# Interface edits in a nanobody against a ribonuclease HI-related protein

## The starting design and its pose

The starting design is a 114-residue nanobody (VHH) modelled against a ribonuclease HI-related protein from Desulfitobacteriaceae.

Target sequence: MDFEVYTDGSYINGRYSYGYAFIKDEQVVLESKGVGADLEAAKMRNVAGEIAAVQHAVERAKTMGVRICIYHDYSGISEWVNGNWQAKNKFTQAYVSYMRENHDYYELKKVTGHSGNRFNDYVDRLAKEALGIKP

Starting nanobody: QVQLVESGGGLVQAGGSLRLSCAASGSEYPLQVAGWYRQAPGKQRELVAAIFANGITKYADSVKGRFTLSRDNAKNTVYLQMNSLKPEDTAVYYCNVFDRSDYWGQGTQVTVSS

Modelled complex:
């Protein structure tokens, strides 16, 4: 594994966002945030943001030719990909297809939320900032 | 918005050297990642070398030991020193910087003749 990655999503007033951070040696070395554009995905609220954060992180890893360990706190992130949950809408189906096609670039690890990990707090703030929510 | 100016490409004989430069402007923050990618005709774009703000570097296996990436923070410029060039290094080389979003240069042709 080249980097540890933390991801989070956020949602307010019909808009969703994502944030992610790549970690090396206990330091944030790369981060990003943004607002999702898919109106149908916005119906999934902050889950849409969590999916977007994971996909954007994997695309970043693919672009750089590195392998990442993604720490996430929503079971669907892994359960859809491994087939334990059925992906029934276009957004989750696209997510599953993307993740399976790019499986060489990542591992997924589910963590309980904000258990004192400052990087979880960091990416939560990134996702909220993308929506204009002040810390 | 970040703007990139690439230079240094050209035609060179196998075994020769070239130095690519990429000057970045318009950044509000230090660049998070900068480097080069290349694309040969009919092939997908691939990473050549990247340098992170903290100085960590990554090289494609095909260029390790031959190419050296460096950065001049005062000029917001990254350099790729390419030594021992081979015909298979022939490609369009793209400067890439990542500062929360990707920014790409227009590309510079490197042609290595046998």
């Amino acid at each position: 594994m080249d980097f540890e990655v933390y991801t989070d999503g956020s949602y307010i007033n019909g808009r969703y966002s994502y944030g992610y951070a790549f970690i090396k040696d206990e330091q944030v070395v790369l981060e990003s945030k943004g607002v999702g554009a898919d109106l149908e995905a916005a119906k999934m609220r902050n889950v849409a943001g969590e999916i977007a954060a994971v996909q954007h992180a994997v695309e970043r890893a693919k672009t750089m030719g590195v392998r990442i360990c993604i720490y996430h706190d929503y079971s669907g992130i892994s359960e859809w990909v491994n087939g334990n949950w059925q992906a029934k809408n276009k957004f989750t189906q696209a997510y599953v297809s993307y993740m399976r096609e790019n499986h060489d670039y990542y591992e997924l690890k589910k963590v309980t939320g904000h258990s004192g990990n400052r990087f979880n707090d960091y990416v939560d703030r990134l996702a909220k900032e993308a929506l204009g929510i002040k810390p | 918005q970040v703007q990139l100016v690439e230079s240094g490409g050209g035609l060179v004989q196998a075994g020769g050297s070239l130095r690519l430069s990429c000057a970045a402007s318009g950044s509000e923050y230090p660049l998070q990642v900068a480097g080069w990618y290349r694309q040969a005709p009919g092939k997908q774009r691939e990473l050549v070398a990247a340098i992170f703000a903290n100085g960590i570097t990554k090289y494609a296996d095909s260029v390790k030991g031959r190419f050296t990436l460096s950065r001049d923070n005062a000029k917001n410029t990254v350099y790729l020193q390419m030594n021992s060039l081979k015909p298979e290094d022939t490609a369009v080389y793209y400067c890439n910087v990542f500062d929360r979003s990707d920014y790409w240069g227009q590309g510079t042709q490197v042609t290595v003749s046998s």

All structures and binding effects described here are computed predictions, and experiments could give different results. Numbering is sequential along each chain and follows no antibody scheme.

In the binder's CDR1, Q32 hydrogen-bonds to the backbone of target E31, and V33 rests on target L30. In CDR2, F52 lies against target F3, V29 and M64, I56 meets target K24, and K58 forms a salt bridge with target D2. In CDR3, F98 contacts target L30 and R60, while R100 and D102 pair with target E31 and R60, respectively. Framework residue Y37 hydrogen-bonds to the backbone of target T63.

Each round edits the best design so far, called the template, and is compared with it.

## CDR2 and its contacts

Round 1 makes the edit K58M, and the modelled interface improves greatly. The salt bridge to target D2 gives way to methionine packing against target F3 and V66, which suggests that covering these nonpolar residues is worth more than the ion pair. This variant becomes the template.

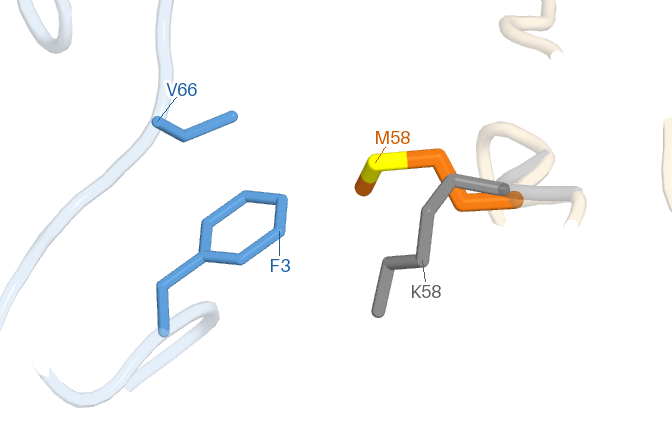
K58M beside target F3 and V66 (blue), with the old side chain in gray, the new one in orange and the old binder laid onto the new pose. Dashes in these pictures mark polar contacts in a single prediction; a bond that most other predictions lack is treated as absent in the text.

Round 2 tests I56D, with a strongly negative predicted effect. Isoleucine rests against target K24, whereas aspartate finds no stable partner despite its complementary charge. The useful contact is probably with the lysine's hydrocarbon stem. Elsewhere, binder R100 gains a backbone hydrogen bond to target S32 but approaches the similarly charged target K33. I56 is retained.

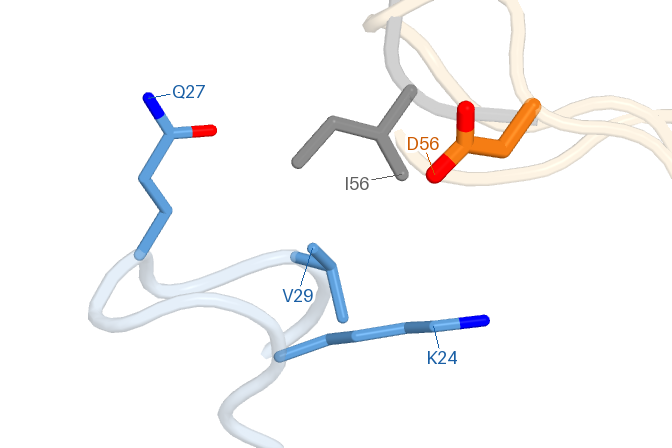
I56D with target K24, Q27 and V29.

## The CDR2 and CDR3 sides of the site

Round 3 combines N54M and F98M, and the modelled interface deteriorates sharply. Binder position 54 trades a hydrogen bond to target Q27 for packing along Q27, V28 and V29. M98 still reaches target L30 and R60, but binder V33 loses L30. A flexible chain may replace the aromatic ring poorly, although neither edit is isolated. Both are discarded.

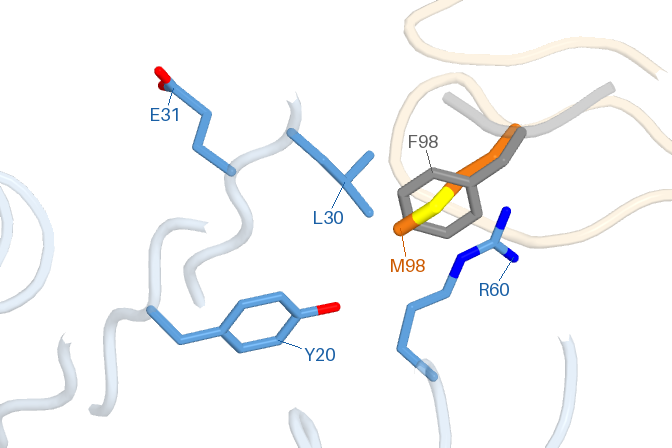
F98M with target Y20, L30, E31 and R60.

In round 4, the predicted effect of N54E is negative. The hydrogen bond to target Q27 is replaced by contact with target V29, a nonpolar neighbour that probably offers a carboxylate little compensation for lost water. The template is unchanged.

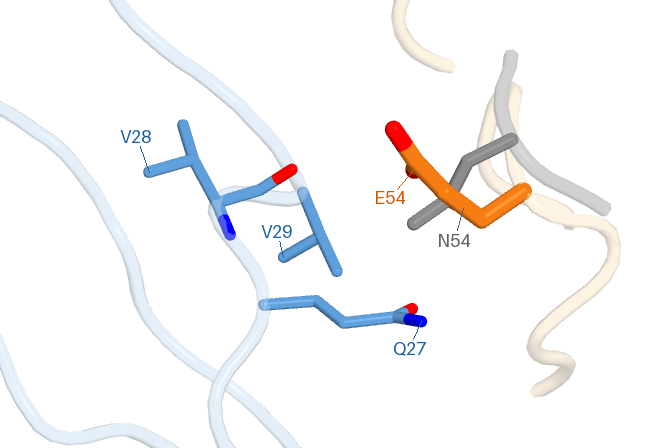
N54E beside target Q27, V28 and V29.

Round 5 pairs F52Y with D102G, and the predicted effect is strongly negative. In the template, F52 sits among target F3, V29, L30 and M64, and D102 forms a salt bridge with target R60. The variant cannot be placed reliably on the target and is dropped. A hydroxyl in a hydrophobic patch, the missing ion pair, or both could be responsible.

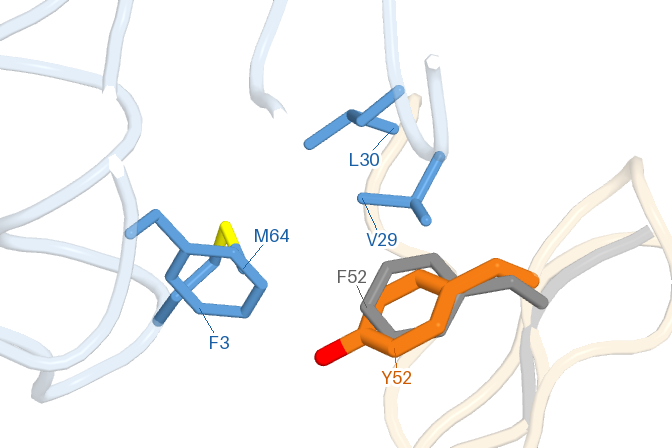
F52Y with target F3, V29, L30 and M64.

## Around target L30, E31 and R60

With F98P in round 6, the modelled interface deteriorates severely. Proline keeps neither of the ring's contacts with target L30 and R60, and binder Q32 loses its hydrogen bond to target E31. Proline's short reach and constrained backbone may both contribute. F98 stays.

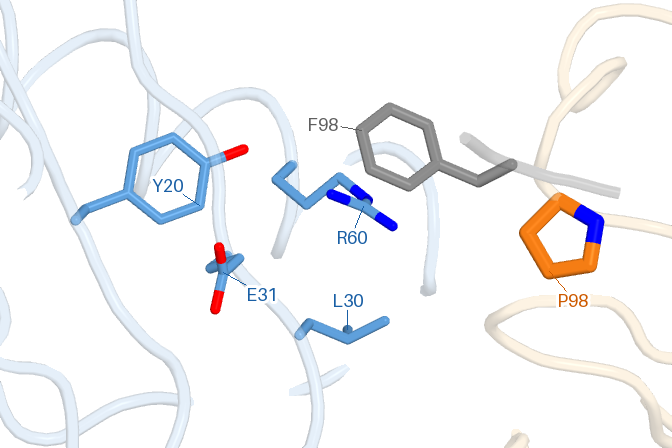
F98P near target Y20, L30, E31 and R60.

Round 7 introduces Q32M, and the modelled interface deteriorates. Methionine lies against target L30 and E31 but cannot reproduce the amide's hydrogen bond to the E31 backbone. Packing alone appears insufficient here, and the template keeps Q32.

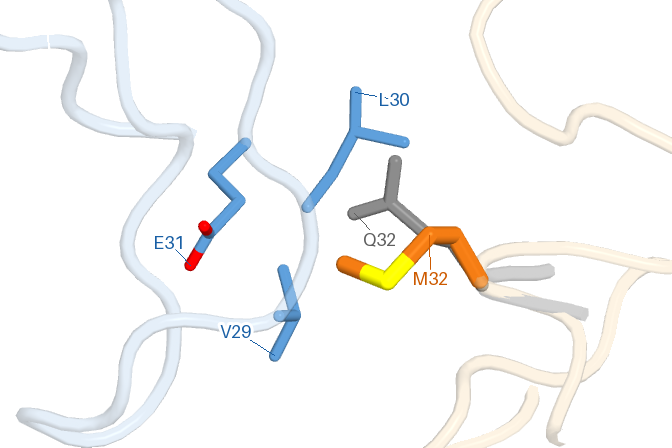
Q32M alongside target V29, L30 and E31.

F98R, in round 8, has a negative predicted effect and is not kept. Arginine still touches target R60 but gives up target L30. The likely costs are the lost hydrophobic contact and the proximity of two positive charges.

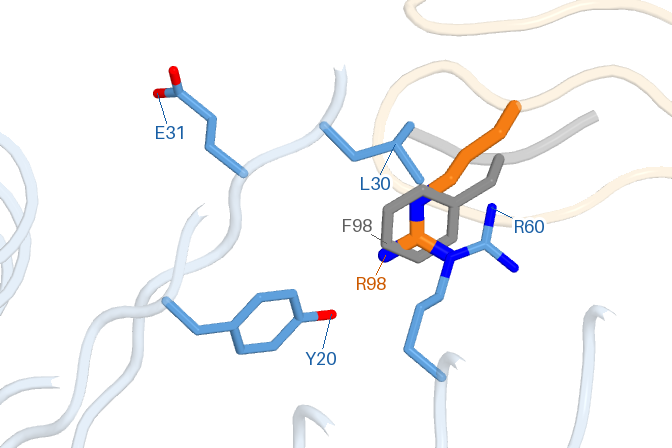
F98R with target Y20, L30, E31 and R60.

Round 9 applies I56S and F98L, for a strongly negative predicted effect. No dependable pose emerges, so the fate of the original contacts, I56 with target K24 and F98 with target L30 and R60, is unknown. Both edits reduce nonpolar surface, a plausible cause that cannot be assigned to either alone. The template stands.

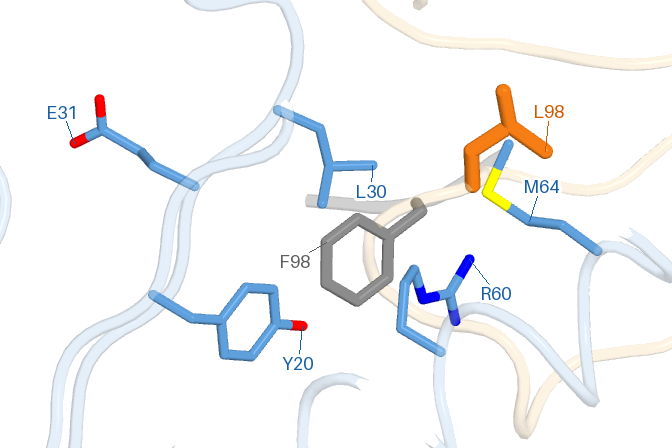
F98L with target Y20, L30, E31, R60 and M64, the variant being laid onto the earlier design's pose.

## Along the target segment from K24 to K33

Round 10 combines N54T and I56L, and the modelled interface improves. Threonine contacts target V29 in place of asparagine's hydrogen bond to target Q27. Leucine keeps target K24 and also reaches F3 and V29. Broader coverage of the hydrophobic patch may explain the gain, though the credit belongs to the pair. Both edits enter the template.

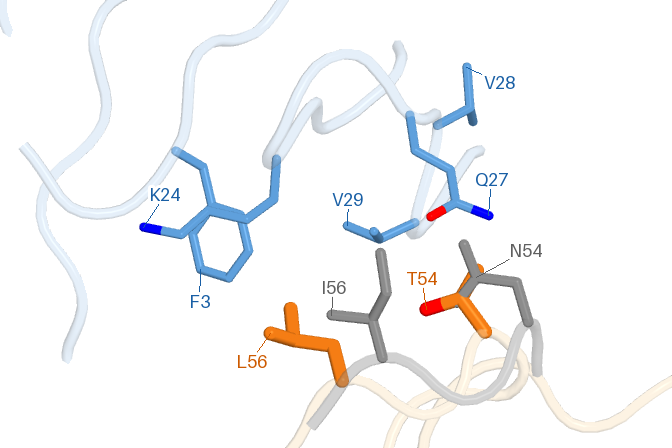
I56L and N54T with target F3, K24, Q27, V28 and V29.

In round 11, R100T leaves the modelled interface essentially unchanged. In the template, R100 lies near the positive charge of target K33. Threonine removes that proximity without forming a lasting contact, and binder F52 picks up target M64. Position 100 seems to contribute little, and the edit is not adopted.

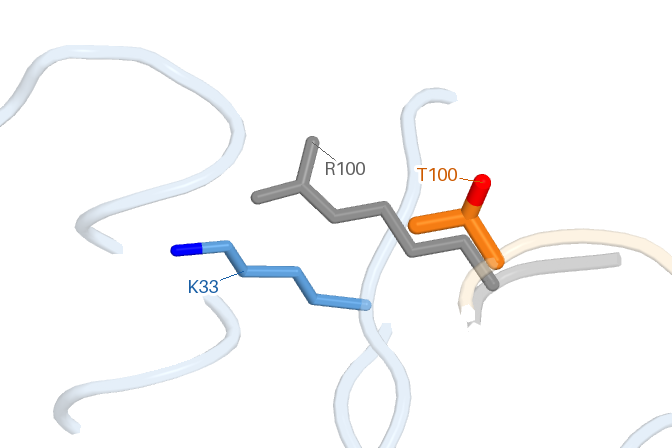
R100T near target K33.

## The target helix bearing R60 and M64, and the adjoining loop

Round 12 brings together E28I, V33F and A34T, and the predicted effect is positive. Binder position 33 shifts its contact from target L30 to M64. Binder Y37 and F52 also gain contact with M64, and Y37 hydrogen-bonds to its backbone. Binder positions 28 and 34 have no persistent target contact before or after. Aromatic packing around the methionine is a plausible explanation, but V33F is not tested alone. All three edits are carried forward.

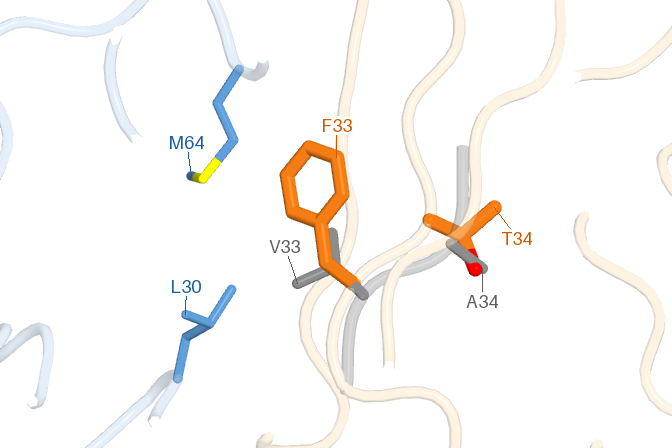
V33F and A34T with target L30 and M64.

With F98W and D102K in round 13, the modelled interface deteriorates sharply. Tryptophan only grazes target R60 and T63, where phenylalanine rested on L30 and R60, and lysine forfeits the salt bridge to R60. Binder F52, T54 and M58 also lose target L30, V29 and V66, respectively. The larger ring, the reversed charge or both may displace the binder. Neither edit is kept.

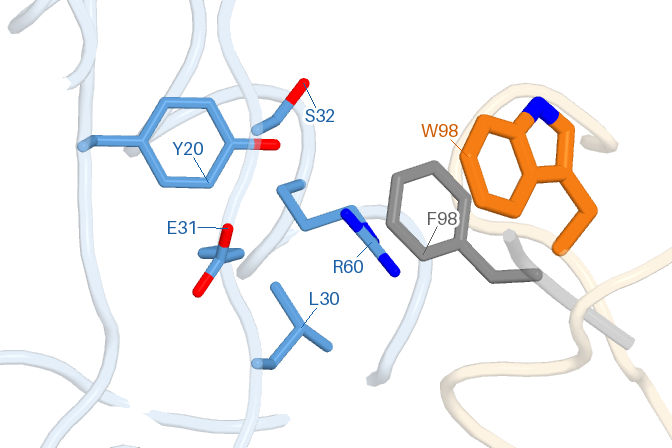
F98W with target Y20, L30, E31, S32 and R60.

Round 14 tests T54V with D102S, and the predicted effect is neutral. Valine preserves threonine's contacts with target Q27 and V29. Serine loses the salt bridge and merely brushes target R60 and T63, while binder N96 gains a hydrogen bond to R60 and binder M58 loses target V66. The salt bridge may therefore be replaceable, unless the edits offset each other. The template remains as it is.

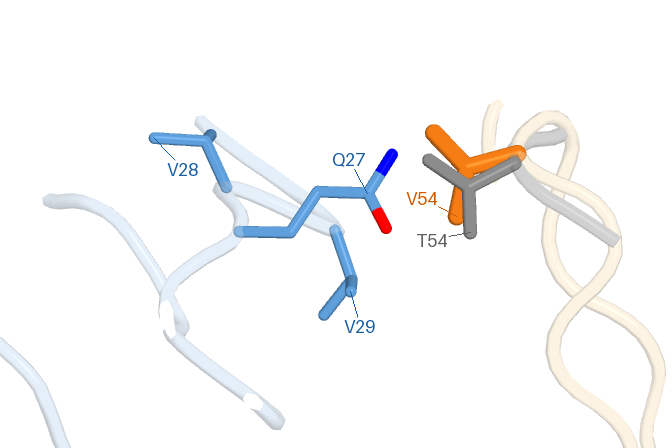
T54V beside target Q27, V28 and V29.

Round 15 restores three starting residues through I28E, T54N and M58K, and the modelled interface deteriorates. Binder position 28 still has no stable partner, and N54 keeps target V29 but not Q27. K58 retains target V66 and hydrogen-bonds to the backbone of target G65, but loses methionine's contacts with target D2 and F3. Binder Y37 and F52 lose target M64 and L30, respectively. New CDR3 contacts with target S32 and R60 apparently do not make up for the lost packing, and the reversions are rejected.

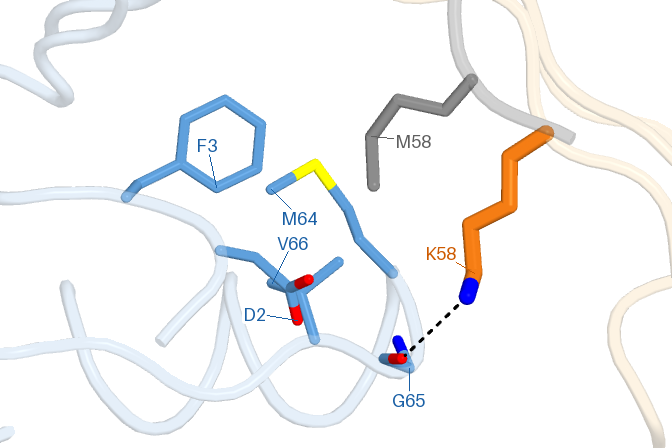
M58K with target D2, F3, M64, G65 and V66.

In round 16, N96I has a negative predicted effect and is set aside. Asparagine makes only marginal contact with target R60, isoleucine makes none that persists, and binder M58 loses target V66. These small changes do not clearly explain the result.

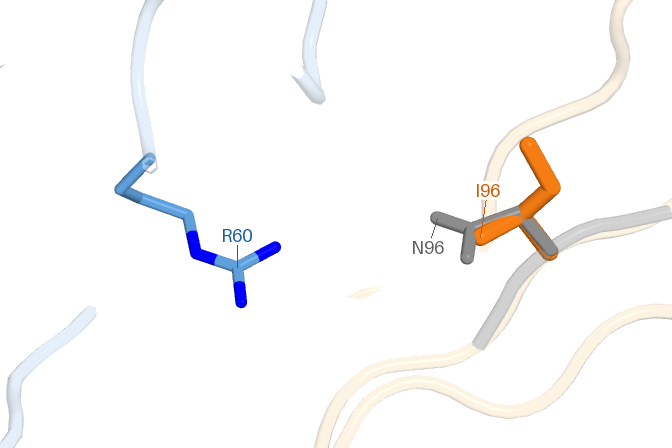
N96I near target R60.

## The interface as a whole

The best design is the template from round 12, which carries E28I, V33F, A34T, N54T, I56L and K58M. Its modelled interface improves greatly on the starting one and is predicted with confidence.

Final nanobody: QVQLVESGGGLVQAGGSLRLSCAASGSIYPLQFTGWYRQAPGKQRELVAAIFATGLTMYADSVKGRFTLSRDNAKNTVYLQMNSLKPEDTAVYYCNVFDRSDYWGQGTQVTVSS

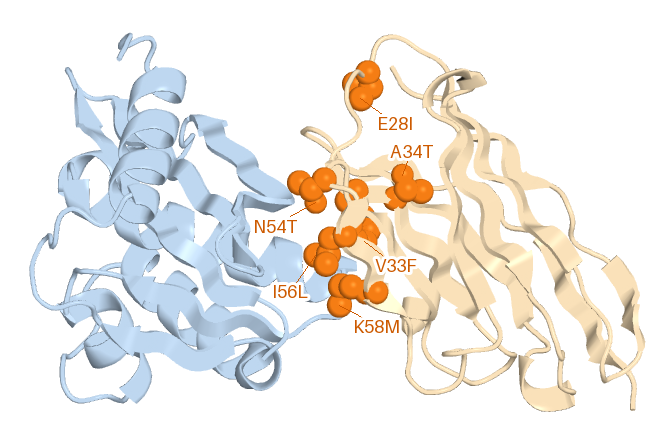
The final complex, with the target in pale blue, the binder in pale orange and side chains that differ from the start as orange spheres.

The predictions favor a binder that covers the target's nonpolar surface at F3, V29, L30, M64 and V66. Methionine at binder position 58 is the clearest single gain. Beside it, the favored arrangement has F52 within the hydrophobic patch, leucine at 56 and a small branched residue, threonine or valine, at 54. Binder F33 and Y37 add aromatic contacts with target M64. Support for F33, F52, T54 and L56 rests on combined edits, and Y37 is never varied.

Toward target L30, E31 and R60, the predictions favor phenylalanine at binder position 98, where every variant carrying a replacement fares worse, and glutamine at 32 for its hydrogen bond to the target backbone. Binder N96 is preferred over isoleucine. Aspartate at 102 complements target R60, although serine is tolerated alongside T54V, and position 100 accepts either arginine or threonine.

The predictions disfavor charged side chains at the binder's packing positions 54, 56, 58 and 98, as well as proline at 98. Tyrosine at 52 and glycine or lysine at 102 also warrant caution, although each is tested only with another edit.